The target was the PTS IIA-like nitrogen regulatory protein PtsN from Gammaproteobacteria.

Target sequence: MKLANLLSPDCTICAAPGNSKKNILEQISVLAANKISTSSAKELLNDLIDREKLSSTGIGKGIAIPHSKIDNTEQPVAVLITTDKAVDFDAIDNKPVDIFFALFVPEDSCQQHLETLASVAKYFSDKDNSKNVRRCTSADQLYRLVANG

Starting antibody Fv, numbered sequentially along each chain: VH: DVQLQESGPSLVKPSQTLSLTCSVTGDSITSDKWSWIRKFPGNRLEYMGYVSYSGKTSYNPSLKSRISITRDTSKNQYYLDLNSVTTEDTATYYCANLALGYWGQGTLVTVSA VL: DIVLTQSPATLSVTPGNSVSLSCRASQSVFFFLHWYQQKSHESPRLLIKAARDRMSGIPSRFSGSGSGTDFTLSINSVETEDFGMYFCQQFILDFFTFGGGTKLEIK

Here is the predicted structure of the unmutated complex.
């Protein structure tokens, strides 16, 4: 899987503090706001919280895929965060989450990114891949592992 | 205790605009995502669109050229406008909060000459 | 476009028997699928959230399972109040579509 068109090193954090569900969504939003000029970090956070109200984006095996829509003038943005401690995220398997792949996509191109989410989920659900991801010690190592895998 | 109630005309002529109101009580429309859905004769449901907590909208691509969803936060109401209707737009129209699973009673709108 | 295909279109059952209703997605929607019940002259009612999470007040004879593309709503020991329409609905990327529905009717 190659995510080089969506993920950038400055939207990647390794071993972020695993404080709370809201805090992780805040960290995601701050990173994404550096790439999204039409929305503030607070607006992006509120959009992610609003999406979680439908159901948690924690899909099991310690993985969550937060997502929301952005203005059609923007390009898609991915954010990748691993945490130092797994976070209670109301995931479907009732286990905490330590791998967060967030995706912000323009309204008119949402369907084009459904395959991306499926591929990302498959990648992180693989036991060897998730082991290697969880063993990363730097953002650069994590970015290179995921962007080239 | 959240309640949603649709209101508007039950009969609309072809080529006109179908306009409906959803009145919400028990919660503020600035706290959630508020949707319009319709049910055709034959029991097929179609998602039409929403207005978000911030006032942003999202529409079903098949309706995008004809639909407008707006709100009035002072009245705690949101609205559906569907332009250039045809008899194929005859349906029961629902307002709903899909995250919480609340639906209005539905209102039948017939499009007929 | 994500198409949800529900089968069977009509399911006739004697009360007391158990049934399974199928919803198949054209693409993976993970667990992002809701099940609704709509009885005659009523509004849709959310039964199962996120494929498997039964809503408060829904009888335990209702259960949901599946993920990805294949989903099942099971009703153990169907009661007369359960007859009506059942719809699945996906919500990946806040892009909502509904299945065509299954009509549950008395045999």
């Amino acid at each position: 899987m190659k995510l080089a068109n969506l993920l950038s090193p400055d939207c990647t954090i390794c071993a972020a503090p695993g404080n709370s569900k809201k805090n992780i969504l805040e960290q995601i939003s701050v990173l994404a706001a550096n790439k999204i000029s039409t929305s503030s970090a607070k607006e992006l956070l509120n959009d992610l919280i609003d999406r979680e109200k439908l159901s948690s984006t924690g899909i099991g095996k310690g993985i969550a895929i937060p997502h929301s829509k952005i203005d059609n003038t923007e390009q898609p943005v991915a954010v990748l965060i691993t945490t130092d401690k797994a976070v209670d995220f109301d995931a479907i398997d009732n286990k905490p989450v330590d791998i967060f792949f967030a995706l912000f996509v323009p309204e008119d191109s949402c369907q084009q990114h459904l395959e991306t989410l499926a591929s990302v989920a498959k990648y992180f659900s693989d036991k060897d891949n998730s082991k290697n991801v969880r063993r990363c010690t730097s953002a650069d190592q994590l970015y290179r592992l995921v962007a080239n895998g | 205790d959240v309640q949603l109630q649709e209101s508007g005309p039950s009969l609309v002529k072809p080529s006109q605009t179908l306009s409906l109101t959803c009145s919400v009580t028990g919660d503020s429309i600035t706290s959630d995502k508020w949707s319009w859905i319709r049910k055709f004769p034959g029991n097929r449901l179609e998602y039409m669109g929403y207005v978000s907590y911030s006032g942003k909208t999202s529409y079903n691509p098949s309706l995008k050229s004809r639909i407008s969803i707006t709100r009035d936060t002072s009245k705690n109401q949101y609205y559906l406008d569907l332009n250039s209707v045809t008899t194929e737009d005859t349906a029961t129209y629902y307002c709903a909060n899909l995250a919480l699973g609340y639906w209005g009673q539905g209102t039948l709108v017939t499009v007929s000459a | 476009d994500i198409v949800l295909t529900q089968s069977p279109a009509t399911l006739s059952v004697t009360p007391g028997n158990s049934v399974s209703l199928s919803c198949r997605a054209s693409q993976s929607v993970f667990f992002f699928l809701h099940w609704y019940q709509q009885k005659s002259h009523e509004s849709p009612r959310l039964l199962i959230k996120a494929a498997r999470d039964r809503m408060s007040g829904i009888p335990s004879r209702f259960s949901g399972s599946g993920s990805g593309t294949d989903f099942t709503l099971s009703i153990n020991s169907v009661e007369t109040e359960d007859f009506g329409m059942y719809f699945c609905q996906q919500f990946i990327l806040d892009f909502f579509t509904f299945g065509g529905g299954t009509k549950l009717e008395i045999k």

All structures and binding effects were computed rather than measured, and may be mistaken.

## Trial 1: heavy K33Q/S58V

Per the model, heavy K33Q/S58V probably lowered affinity sharply. In CDR-H1, K33 had formed a salt bridge with target D50, which the neutral glutamine only grazed. In CDR-H2, valine lacked the hydroxyl for serine's hydrogen bonds to target K69 and E107. Heavy Y53 also lost its hydrogen bonds to target D47. Neither replacement could be blamed alone, and both were discarded.

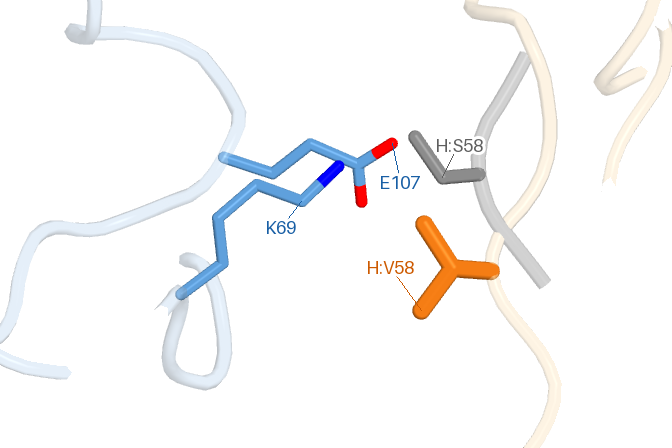
Heavy S58V beside target K69 and E107, with the old side chain gray, the new one orange and target residues blue. In every panel, a dashed line is a polar contact in that particular model; the discussion ignores those that don't recur across predictions.

## Trial 2: heavy L98I and light F91S

For heavy L98I with light F91S, the predicted outcome was a large loss of affinity. In CDR-L3, F91 had rested against target R51, L54 and S55, which the small serine scarcely reached. Heavy position 98 stayed marginal to target L54, while light F96 lost its contact there. Removing the ring was the likelier cause, although it was not isolated. The parent sequence was retained.

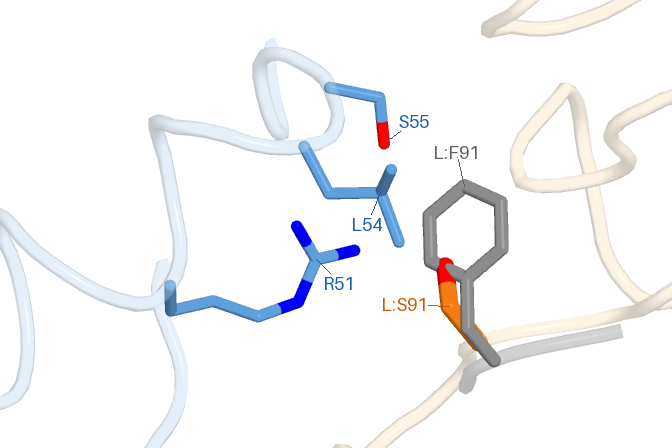
Light F91S beside target R51, L54 and S55.

## Trial 3: heavy Y59R and light F32L

Owing to heavy Y59R with light F32L, the complex was predicted to weaken greatly, and both were dropped. In CDR-L1, F32 had lain against target T57, I59, I65 and H67, whereas heavy Y59 only brushed target E107. Leucine may have covered that surface poorly, but the variant could not be placed reliably enough to tell.

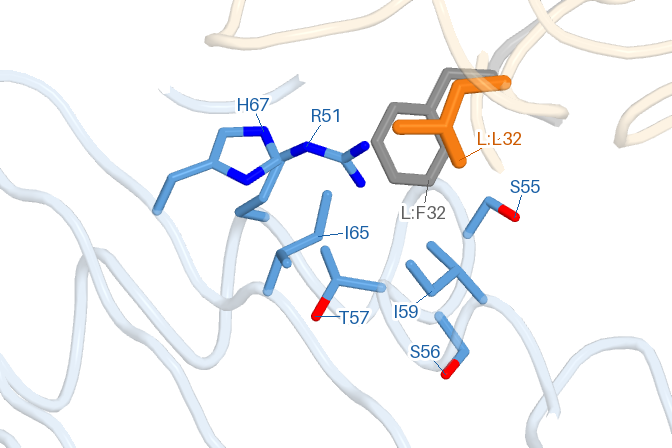
Light F32L with target T57, I59, I65 and H67.

## Trial 4: heavy K33R/K56R

According to the model, heavy K33R/K56R probably raised affinity. In CDR-H2, K56 had hardly reached target S39 and D47, but arginine formed a salt bridge with D47. Heavy R33 stayed against target D50 without the earlier salt bridge, and heavy Y53 lost its hydrogen bonds to D47. Arginine's long reach and broad charged group may have suited this acidic helix. The pair entered the parent sequence together.

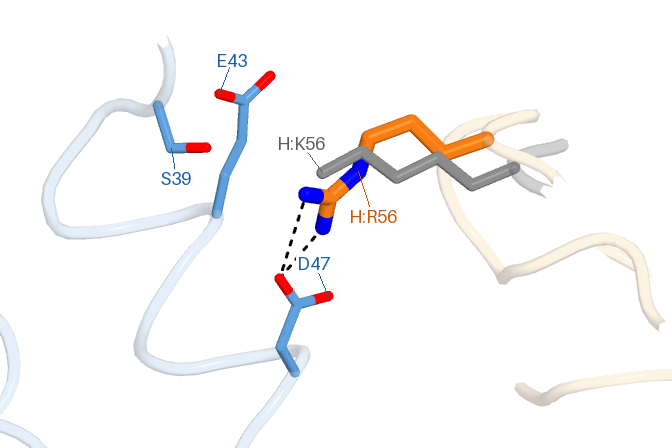
Heavy K56R near target S39, E43 and D47.

## Trial 5: heavy L98Y

For heavy L98Y, the prediction was essentially unchanged affinity. Leucine in CDR-H3 had only skimmed target L54, while the larger tyrosine packed against D50 and L54. However, neighbouring heavy A99 lost its packing with target K53 and L54, and heavy S31 its hydrogen bond to K53. Gains and losses apparently cancelled, and leucine was kept.

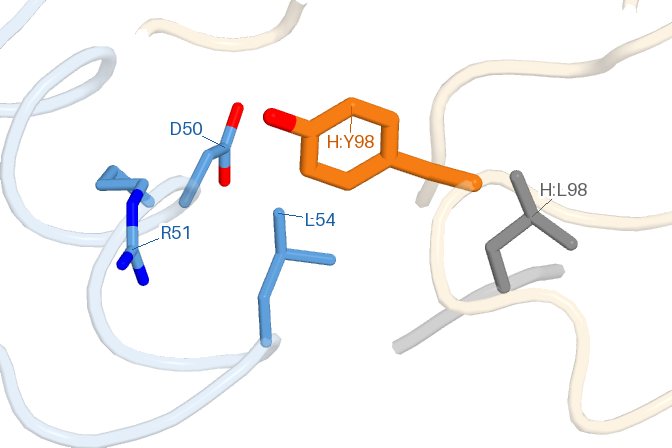
Heavy L98Y beside target D50, R51 and L54.

## Trial 6: heavy S58W and light I92M

With heavy S58W and light I92M, the modelled complex weakened greatly. Tryptophan exchanged serine's hydrogen bonds for packing against target K69 and E107, while methionine met target L114 and L117, as isoleucine had. Heavy A99 lost its packing with target L54. These modest changes did not explain so large an effect, though tryptophan's bulk or methionine's flexibility may have contributed. Neither was adopted.

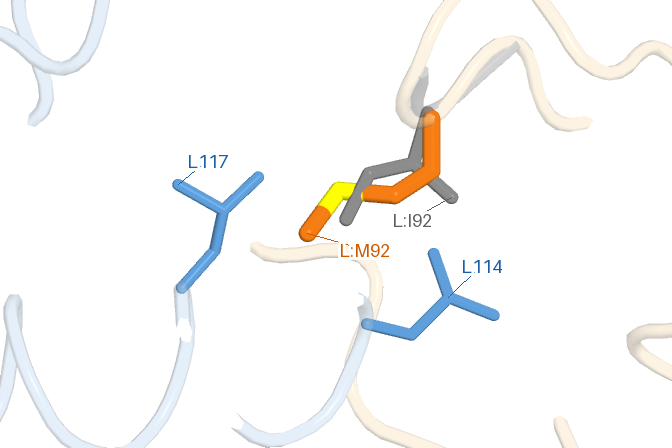
Light I92M beside target L114 and L117.

## Trial 7: light F31H

Per the model, light F31H probably boosted affinity. Phenylalanine in CDR-L1 had leaned on target I92. Histidine kept that contact, reached target I59 and hydrogen-bonded to the backbone of target S56. A ring with polar nitrogens seemed to suit this loop, which offered both hydrophobic side chains and accessible backbone. Although light F30, F32 and K49 each gave up a contact, H31 was carried forward.

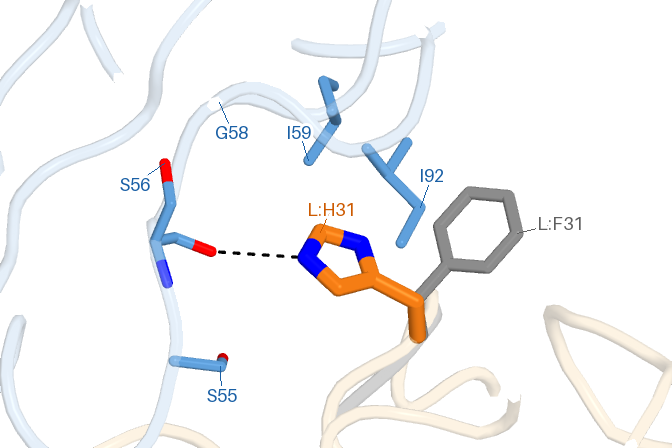
Light F31H beside target S56, I59 and I92.

## Trial 8: light D94E/F95I

For light D94E/F95I, the predicted outcome was a gain of affinity. In CDR-L3, glutamate preserved the packing with target R51 and the backbone hydrogen bond to K69, though it approached the like-charged target D50. F95 had only grazed target K69, whereas isoleucine settled against C110. Light L93 also reached target H113, and heavy Y53 regained a hydrogen bond to target D47. A better fit of the loop may have outweighed the repulsion. Both joined the parent sequence, their separate contributions unknown.

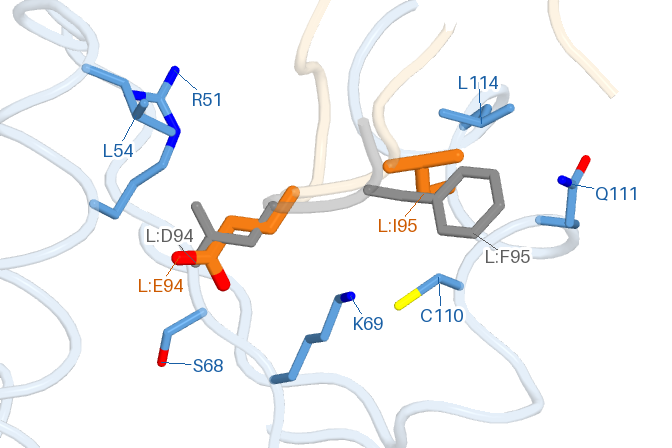
Light D94E/F95I with target R51, K69 and C110.

## Trial 9: heavy Y59T

After heavy Y59T, the complex was predicted to hold much as before. Tyrosine had lain at the fringe of target E107, and threonine made no lasting contact, suggesting that this ring contributed little. The parent sequence was unchanged.

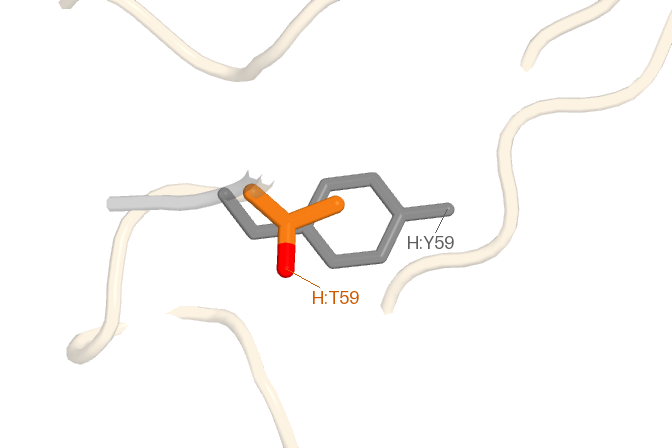
Heavy Y59T, with no target residue near enough to be drawn.

## Trial 10: heavy Y50G

In the model, heavy Y50G probably did little to affinity. This CDR-H2 tyrosine had made only glancing contact with target K69, and glycine made no steady contact. Heavy Y53 gained packing against target D47. The ring at position 50 appeared dispensable for predicted binding, but the replacement was not kept.

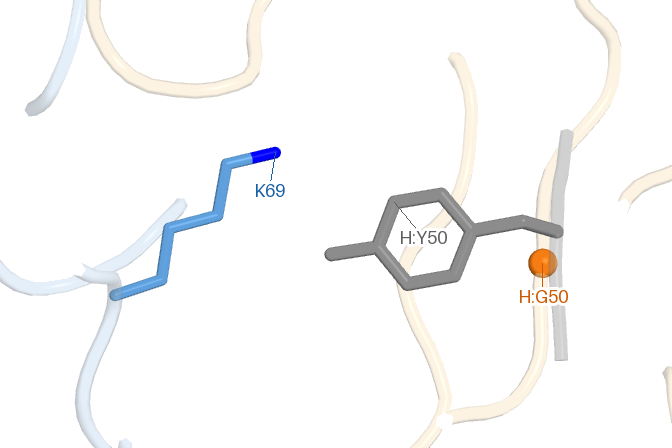
Heavy Y50G near target K69.

## Trial 11: heavy S58F

For heavy S58F, the predicted outcome was no appreciable change in affinity, and serine stayed. Phenylalanine traded the hydrogen bonds to target K69 and E107 for packing against the same residues. Those bonds therefore seemed replaceable, and their loss alone was unlikely to explain trials 1 and 6.

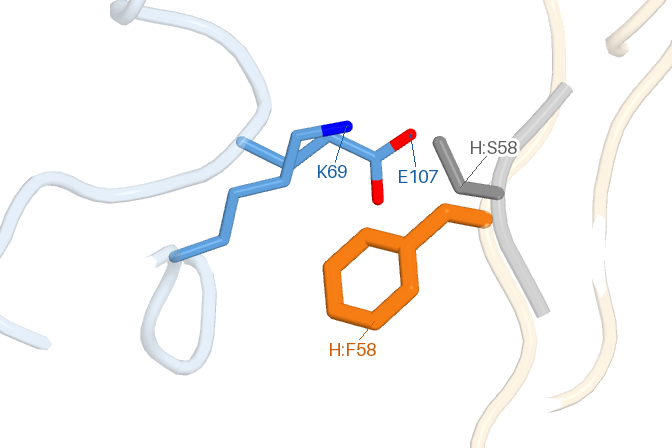
Heavy S58F beside target K69 and E107.

## Trial 12: light F30V/L93Y

Owing to light F30V/L93Y, the computed complex became far weaker. F30 had spanned target I59, I65, L117 and A121, whereas valine reached only A118 and A121. Tyrosine kept the packing partners of L93 and added target V105, but the backbone hydrogen bond to target H67 disappeared. Reduced hydrophobic coverage, a shifted CDR-L3 or both could have been responsible. The pair was rejected.

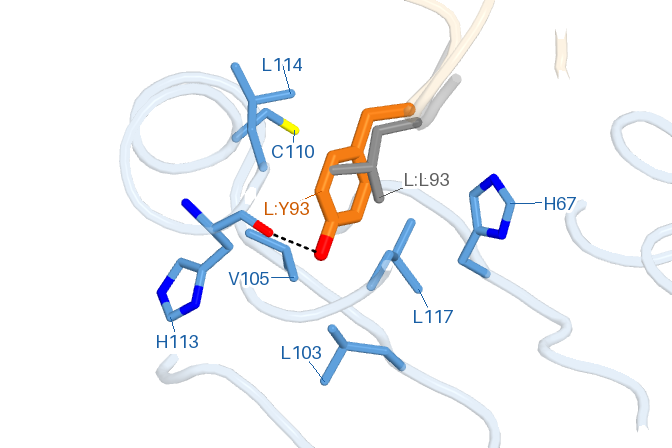
Light L93Y among target H67, V105, C110, H113, L114 and L117.

## Trial 13: light R52Y

Per the model, light R52Y probably left affinity about the same. In CDR-L2, tyrosine lay against target I92, which arginine had scarcely met. Light H31 already contacted that residue, so further coverage may have added little. Arginine was retained.

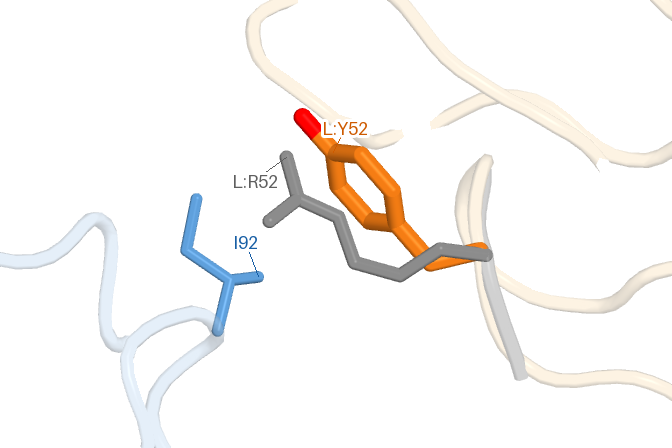
Light R52Y beside target I92.

## Trial 14: heavy Y53F and light L93E

For heavy Y53F with light L93E, the prediction was a large loss of affinity. Phenylalanine packed more broadly on the target helix but lost the hydrogen bonds to D47. Glutamate kept only target L114 among leucine's partners and lost the backbone hydrogen bond to H67. Heavy D32 also lost its salt bridge with target K53. A charge plausibly fitted the largely hydrophobic pocket poorly, although the replacements were not separated. Neither was kept.

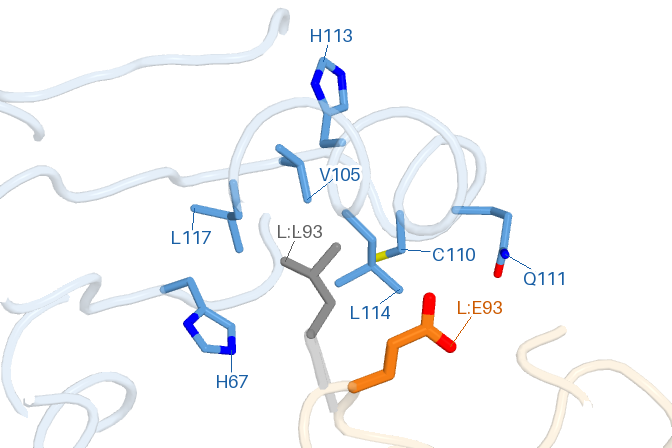
Light L93E among target H67, C110, H113, L114 and L117.

## The resulting design

The best design came from trial 8 and combined heavy K33R/K56R with light F31H/D94E/F95I. It was predicted to bind far better than the starting antibody, through a confidently modelled interface.

Final sequence: VH: DVQLQESGPSLVKPSQTLSLTCSVTGDSITSDRWSWIRKFPGNRLEYMGYVSYSGRTSYNPSLKSRISITRDTSKNQYYLDLNSVTTEDTATYYCANLALGYWGQGTLVTVSA VL: DIVLTQSPATLSVTPGNSVSLSCRASQSVFHFLHWYQQKSHESPRLLIKAARDRMSGIPSRFSGSGSGTDFTLSINSVETEDFGMYFCQQFILEIFTFGGGTKLEIK

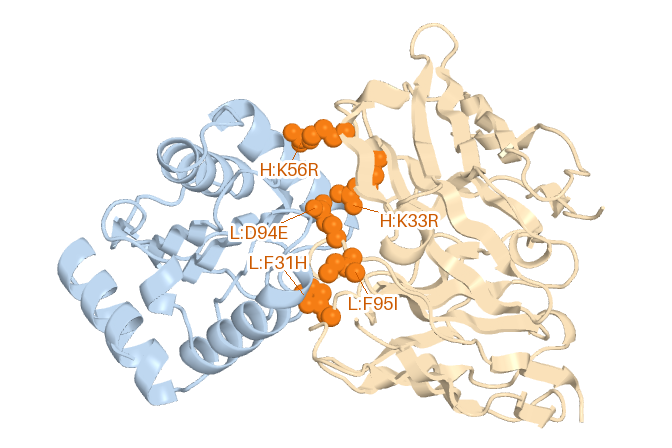
The whole final complex, with the target pale blue, the binder pale orange and side chains differing from the start as orange spheres.

On the heavy chain, the predictions favored positive charge facing the target's acidic helix. In the final model, R33 and R56 formed salt bridges with target D50 and D47, respectively, and Y53 hydrogen-bonded to D47.

On the light chain, they favored aromatic rings at 30, 32 and 91, and a hydrogen-bonding ring at 31 beside target S56. Branched aliphatic residues at 92, 93 and 95 suited the target surface around C110, L114 and L117, while the backbones of L93 and E94 bonded to target H67 and K69.

The predictions disfavored shrinking light F30, F32 or F91, placing tyrosine or glutamate at light 93, neutralizing heavy 33, and combining heavy S58W with light I92M, although each warning rested on paired replacements. Single replacements at heavy 50, 58, 59 and 98 and light 52 made little predicted difference, even when they added packing.